# Tuning a nanobody against a BrnT family toxin

The target is a BrnT family toxin, the toxic half of a bacterial toxin–antitoxin pair.

Target sequence: MFEWDENKASLNLKKHGISFEKTQSCFSDPGIVMGHDLSHSGNEDRYIGIAKSEAGRILTFIFTIRRARNGKETFRIISSRQASSKERKAYPR

The binder is a 126-residue nanobody, numbered sequentially rather than by an antibody scheme.

Starting sequence: QVQLQESGGGLVQAGGSLTLSCAVSGLTVSYLIVGWFRQAPGKEREFVAAISNIIGKTYYTDSVKGRFTISRDNAKNTVFLQMNSLKPEDTAVYYCAASEWYTVLGVRREDGYDYWGQGTQVTVSS

Predicted complex (target, then binder):
Amino acid sequence: MFEWDENKASLNLKKHGISFEKTQSCFSDPGIVMGHDLSHSGNEDRYIGIAKSEAGRILTFIFTIRRARNGKETFRIISSRQASSKERKAYPR
Amino acid sequence: QVQLQESGGGLVQAGGSLTLSCAVSGLTVSYLIVGWFRQAPGKEREFVAAISNIIGKTYYTDSVKGRFTISRDNAKNTVFLQMNSLKPEDTAVYYCAASEWYTVLGVRREDGYDYWGQGTQVTVSS
């Protein structure tokens, strides 16, 4: 399951040219790389993802995870952009 | 730097149970993908089980499904492997391994893990 703030999604599209709908498709990429976003300070856990979207571009995105009582996970997309040269190297072939 | 220390190995009768522990230092265990591998004498090291703390999934090799359970205790910064219904073919050195990065293909592979423990011997007698 996926969710996001619609205002943040609109700002992200304007700033980076990347929709959160496109970013959602990255979670279907079997080559997805995920890790904890250690650059983020605070009480909330944030994760960084690097994956190929349905359009074939490699994106770097920030998300959080909410786990329901039944164990179902909801991914909340926070930001998304084209991966940098360094980040593209982290993505497996 | 991340360090892993296994414990809980020993000698057990077939059909018995044993709990292995992997104590993690240097990073919070919730930031890690933690896996267990085993190596029997004369064989290559093989995947046993893993827990991805990022996506909340557990993984098992087919021969241990229904008998082994991997779990995490954040307060102890420790991952556990509960091994039930043990068989002589489960005899091996068991290794804990960890990675800061989850990948679908790497979770079951040795090269998907950067940090390794020293191993703990499990011996199952008939």

The site centers on a target strand running from Val33 to His36, with a loop from Asp29 to Ile32 leading into it. Neighboring strands contribute Tyr47, Ile48, Ile50 and Ile65, while Ala90 and Pro92 lie near the chain's end.

Every structure and binding outcome here comes from computation, with nothing measured. Each variant is built on, and compared with, the best design so far, called the parent.

## Ile54Leu + Tyr102Ile

Following Ile54Leu + Tyr102Ile, the binder is predicted to bind less tightly. In the parent, CDR2's Ile54 rests against the target's Met34, Gly35 and Tyr47, while CDR3's Tyr102 touches Met34 and shares a backbone hydrogen bond with it. The variant cannot be placed reliably, so the damage can't be traced. Both swaps are dropped.

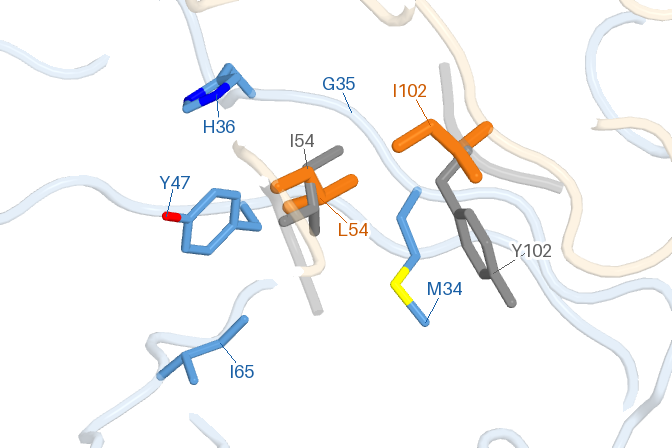
Ile54Leu + Tyr102Ile near Met34, Gly35 and Tyr47, with old side chains in gray, new ones in orange and target residues in blue. In every panel, a dashed line is a polar contact in that particular model; the text goes by what most predictions agree on, which may be fewer bonds.

## Ile55Tyr

If Ile55Tyr is made, the binder is expected to bind better. This CDR2 position leaves the target's Met34 for Ile65 and Glu73, perhaps helped by tyrosine's longer reach. The binder's Ser30 and Asn53 also gain hydrogen bonds from their backbones to His36, while Val104 loses the target's Pro30, suggesting that the whole nanobody resettles. This becomes the parent.

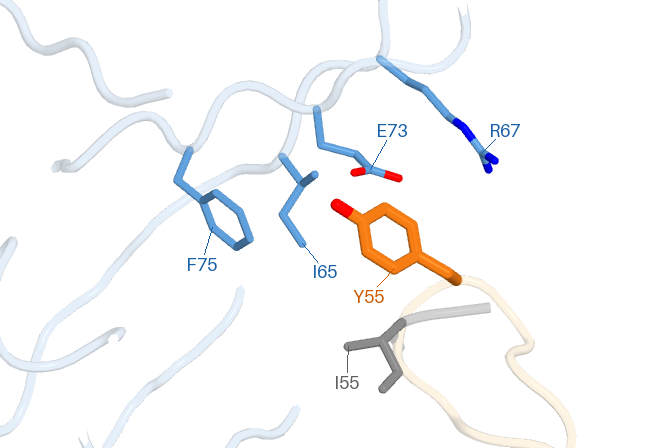
Ile55Tyr near Ile65 and Glu73, with the old binder laid onto the new pose.

## Gly106Arg

The Gly106Arg variant shows essentially unchanged predicted binding. Glycine at this CDR3 position has no lasting contact, and arginine only grazes the target's Ala90 and Pro92. The binder's Thr103 picks up a hydrogen bond to the Ile32 backbone, without evident benefit. The parent stays.

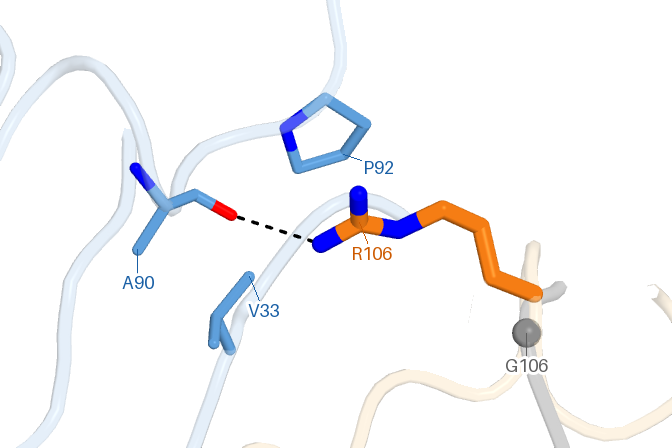
Gly106Arg near Val33, Ala90 and Pro92.

## Asn53Trp + Tyr55His

Asn53Trp + Tyr55His probably leaves the binder binding far less tightly. The parent's Asn53 sits against the target's His36, and Tyr55 against Ile65 and Glu73. Tryptophan may be too bulky here, but the variant has no dependable pose in which to check. Neither swap is kept.

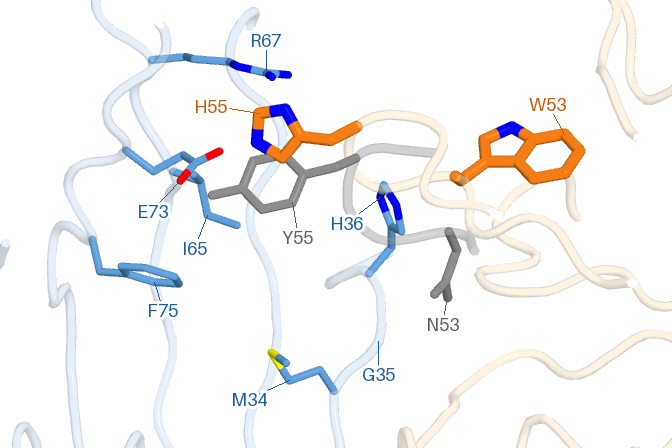
Asn53Trp + Tyr55His near His36, Ile65 and Glu73, with the variant laid onto the parent's pose.

## Thr103Ser + Gly106Arg

With Thr103Ser + Gly106Arg, predicted affinity rises. Threonine leans on the target's Val33, whereas serine only brushes Ile32 and Val33, and Arg106 now settles against Pro92. The binder's Trp101 gains Ile50, and Leu105 gains Pro30 and Gly31.

Since Gly106Arg alone made little difference, serine seems to matter, by itself or together with arginine. Losing a methyl group may let CDR3 sit closer. Both swaps carry forward.

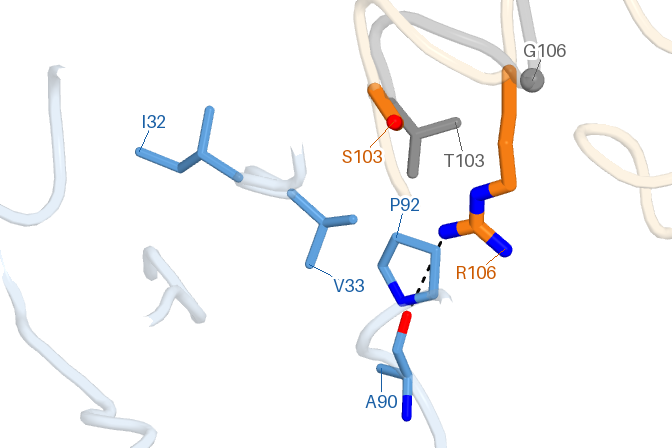
Thr103Ser + Gly106Arg near Ile32, Val33 and Pro92.

## Tyr31Glu + Tyr102Trp + Ser103Ala

Following Tyr31Glu + Tyr102Trp + Ser103Ala, modelled binding is much weaker. In CDR1, Tyr31 covers the target's His36 and Leu38, but glutamate retains only Leu38. Trp102 keeps the backbone bond to Met34 and lies against that residue, while Ala103 touches as lightly as serine. A charge beside greasy Leu38 could be costly, though no swap is isolated. All are discarded.

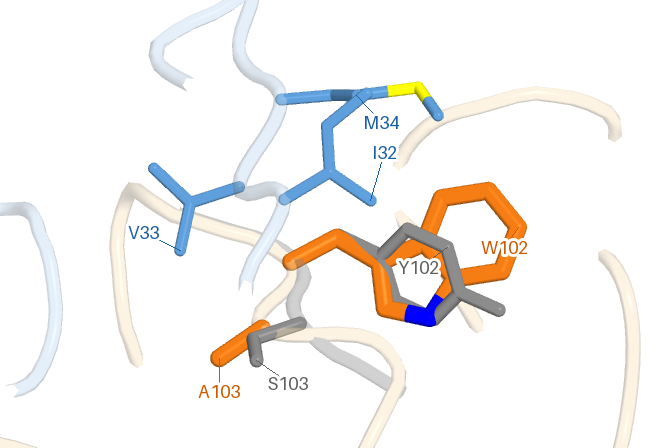
Tyr102Trp + Ser103Ala near Ile32, Val33 and Met34.

## Trp101Leu

If Trp101Leu is made, the binder should bind about equally well, according to the model. Tryptophan spreads from CDR3 across the target's Val33, Met34, Gly35, Ile48, Ile50 and Ala90, while leucine reaches only Val33. Both suit a nonpolar surface, but the contacts don't explain why losing so much coverage costs so little. The parent keeps Trp101.

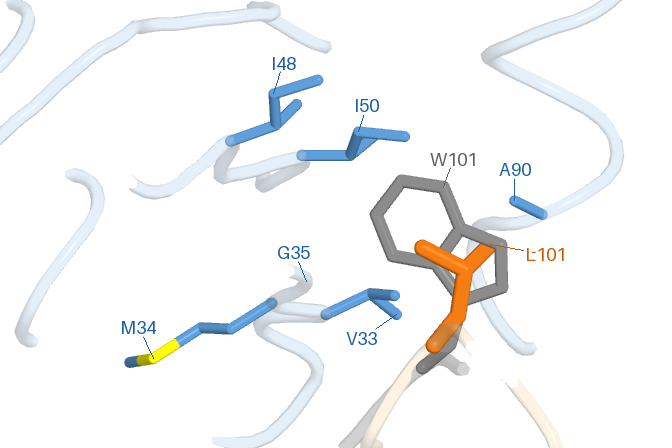
Trp101Leu near Val33, Ile48, Ile50 and Ala90.

## Tyr31Lys + Asn53Lys

The Tyr31Lys + Asn53Lys variant shows far poorer predicted binding. Both original residues touch the target's His36, with Tyr31 also reaching Leu38. Crowding positive charges around a histidine may be unfavorable, but with no trustworthy pose that remains a guess. The parent is unchanged.

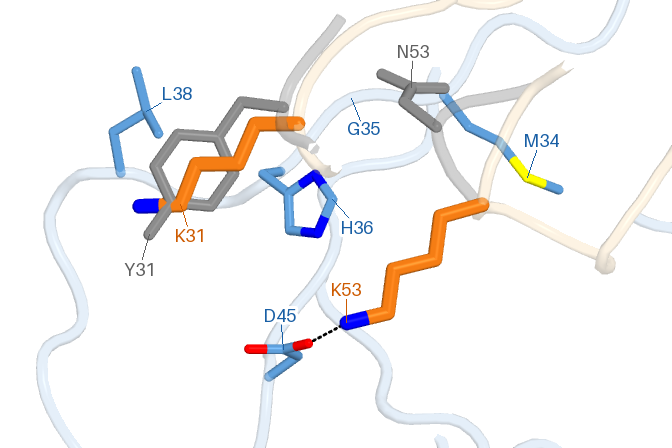
Tyr31Lys + Asn53Lys near His36, Leu38 and Asp45.

## Asn53Tyr + Ile54Pro

Asn53Tyr + Ile54Pro probably weakens binding. Tyr53 spreads over the target's Met34, Gly35, His36 and Tyr47 and hydrogen-bonds to the Met34 backbone. Pro54 keeps Tyr47 but trades Met34 for Ile65. Meanwhile, binder positions 30 and 53 both lose their hydrogen bonds to His36, which the added surface may not repay. The pair is dropped.

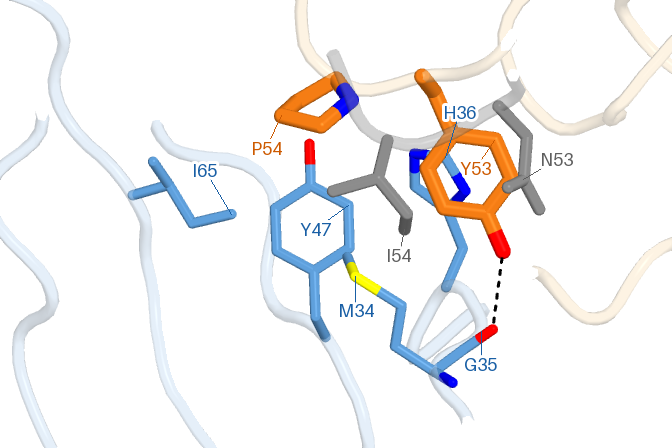
Asn53Tyr + Ile54Pro near Met34, His36, Tyr47 and Ile65.

## Val104Pro + Leu105Tyr

With Val104Pro + Leu105Tyr, computed affinity goes up. Valine only skims the target's Ile32, whereas proline sits firmly on it. Leucine touches Pro30 and Gly31, while tyrosine lies along Asp29, Pro30 and Ile32. Proline may stiffen CDR3 as the aromatic ring covers the target loop, though their contributions can't be separated. Both join the parent.

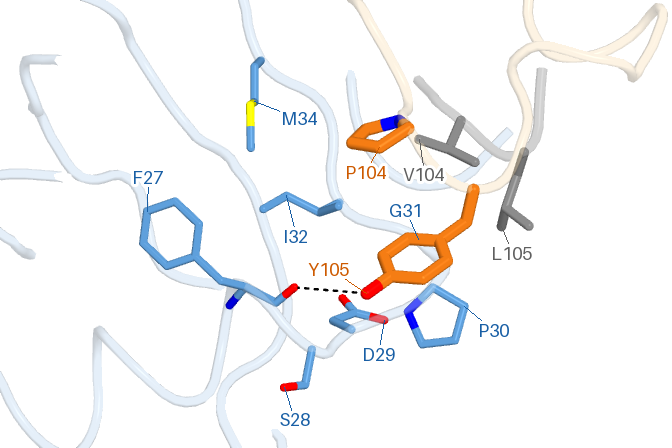
Val104Pro + Leu105Tyr near Asp29, Pro30 and Ile32.

## Tyr31Leu + Asn53Asp

Following Tyr31Leu + Asn53Asp, the binder is predicted to bind about as tightly as its parent. Leu31 lets go of the target's His36 and Leu38, and the Ser30 hydrogen bond disappears. However, Asp53 hydrogen-bonds to His36, the binder's Leu32 moves onto Gly35 and His36, and Ile54 gains Ile65. These changes may cancel out, and the parent stays.

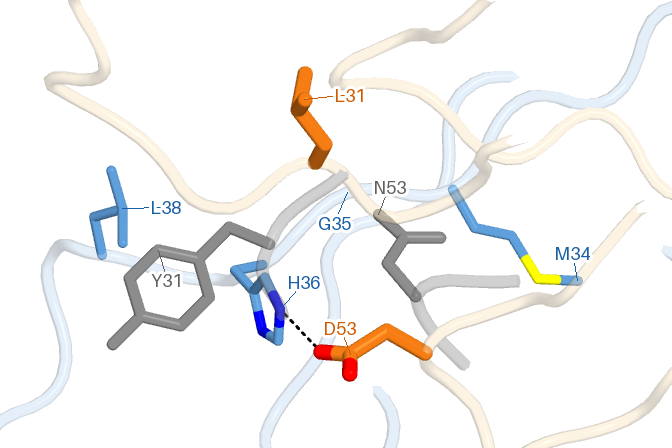
Tyr31Leu + Asn53Asp near Gly35, His36 and Leu38.

## Tyr55Val + Ser103Ala

If Tyr55Val + Ser103Ala is made, predicted binding improves. Valine keeps tyrosine's contact with the target's Ile65 but gives up Glu73, so an aromatic ring is apparently not required there. Alanine, like serine, makes only glancing contact with Ile32 and Val33. Nothing in these contacts accounts for the gain. Both swaps carry forward.

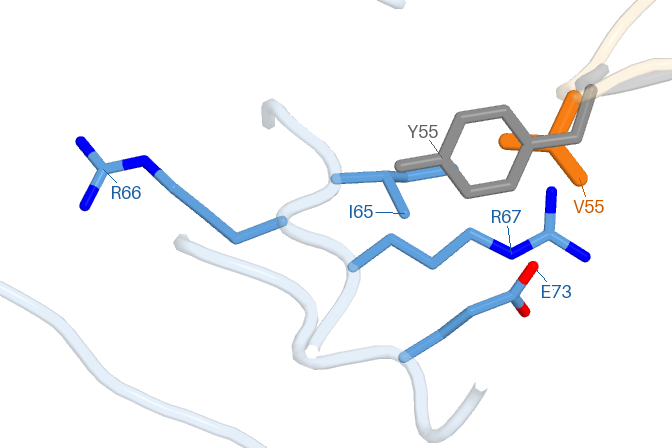
Tyr55Val near Ile65, Arg67 and Glu73.

## Asn53Ser + Arg106Tyr

The Asn53Ser + Arg106Tyr variant shows poorer modelled binding. Ser53 hydrogen-bonds to the target's His36 but no longer nestles against it, and Tyr106 takes over arginine's place on Pro92. The binder's Ile54 gains Gly35 and His36, while Val55 loses Ile65 and Tyr105 loses Asp29. Loosening at these edges may be the cost. Neither swap stays.

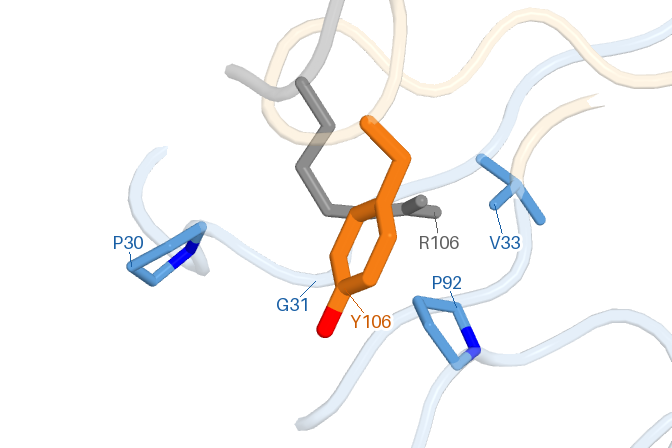
Arg106Tyr near Pro30, Val33 and Pro92.

## Ile54Phe + Tyr102Asp + Tyr105Ser

Ile54Phe + Tyr102Asp + Tyr105Ser probably leaves binding much weaker. Phe54 adds the target's Met34 and Gly35 to its Tyr47 contact, but Asp102 holds Met34 only through the backbone. Tyr105, which in this parent lines the target loop and hydrogen-bonds to the Phe27 backbone, becomes a serine that hardly reaches the surface. Removing both rings plausibly outweighs any gain, and the variant is set aside.

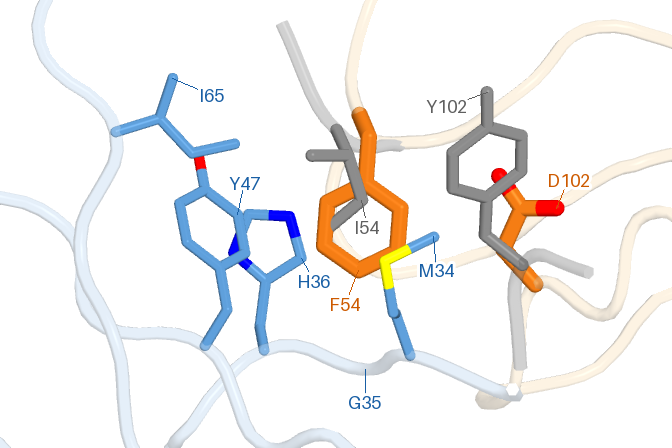
Ile54Phe + Tyr102Asp near Met34, Gly35 and Tyr47.

## Tyr102Val + Ala103Tyr

With Tyr102Val + Ala103Tyr, predicted affinity falls sharply. Val102 keeps the backbone bond but otherwise loses the target's Met34. Tyr103 goes well beyond alanine's light touch, reaching Val33 and Pro92 and hydrogen-bonding to the Ala90 backbone. Either the lost ring at 102 or the added bulk at 103 could be responsible. The parent remains.

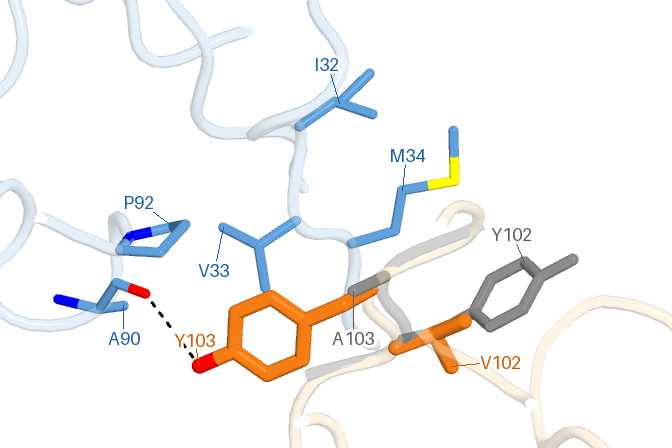
Tyr102Val + Ala103Tyr near Val33, Met34, Ala90 and Pro92.

## Thr28Ser + Ala103Ser + Gly112Ser

Following Thr28Ser + Ala103Ser + Gly112Ser, the binder is expected to bind more tightly. Positions 28 in CDR1 and 112 in CDR3 have no persistent target contact before or after, and 103 still just brushes Ile32 and Val33. The binder's Ile54 gains Gly35, while Asn53 eases off His36 and Val55 leaves Ile65. The contacts offer no clear explanation, but all three swaps are kept.

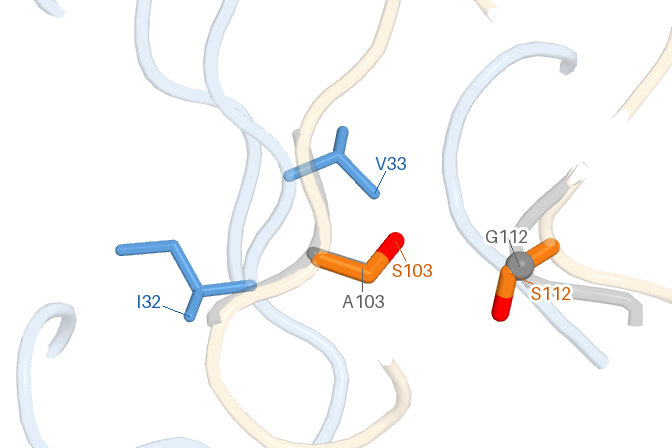
Ala103Ser + Gly112Ser, with the target's Ile32 and Val33.

## Tyr31Ile + Asn53Leu + Ser103Arg

If Tyr31Ile + Asn53Leu + Ser103Arg is made, predicted binding worsens. Ile31 and Leu53 both fall away from the target, and the hydrogen bonds from positions 30 and 53 to His36 vanish. Arg103 reaches Val33 and bonds to the Ala90 backbone. The binder's Leu32 again moves onto Gly35 and His36, but this time no aspartate supplies a polar partner for the histidine, which may matter. These swaps are dropped.

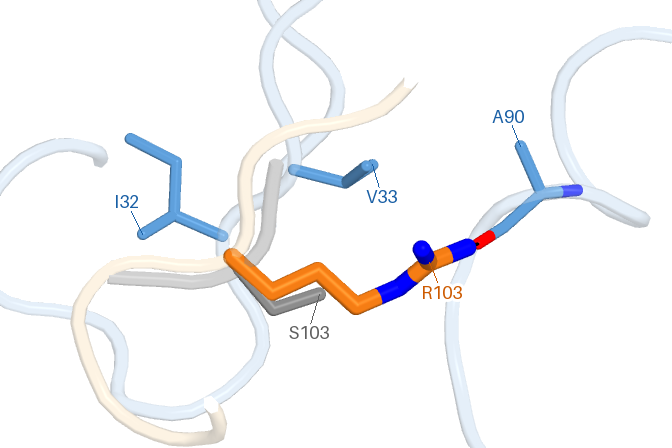
Ser103Arg near Ile32, Val33 and Ala90.

## What this target wants

The best design carries Thr28Ser + Ile55Val + Thr103Ser + Val104Pro + Leu105Tyr + Gly106Arg + Gly112Ser. It has a confidently modelled interface and is predicted to bind far better than the start.

Final sequence: QVQLQESGGGLVQAGGSLTLSCAVSGLSVSYLIVGWFRQAPGKEREFVAAISNIVGKTYYTDSVKGRFTISRDNAKNTVFLQMNSLKPEDTAVYYCAASEWYSPYRVRREDSYDYWGQGTQVTVSS

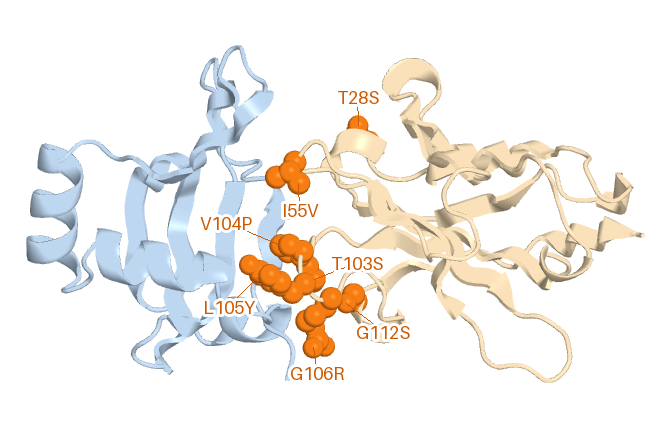
The final complex, with the target in pale blue, the binder in pale orange and side chains that differ from the start as orange spheres.

Along the central strand, the predictions favor Tyr102, paired backbone to backbone with the target's Met34. Every variant replacing it fares worse, though always alongside other swaps. Trp101 covers the neighboring hydrophobic patch, yet leucine does about as well. Position 103 seems best kept small, as serine or alanine.

Over the target loop, the favored pair is Pro104 and Tyr105, with Arg106 reaching the target's Pro92.

Around His36, the predictions favor hydrogen bonds from the binder's Ser30 and Asn53, with Tyr31 alongside, although Leu31 with Asp53 is comparable. In CDR2, hydrophobic Ile54 covers the target's Met34 and Tyr47. Compact Val55 ends up against Glu73 and Phe75, and the Gly56 backbone hydrogen-bonds to Glu73.

Judging from combined swaps, the things to avoid are charge at binder position 31, bulk at 53 or 103, and stripping the rings from 102 and 105. Extra contacts alone are a poor guide to predicted affinity here.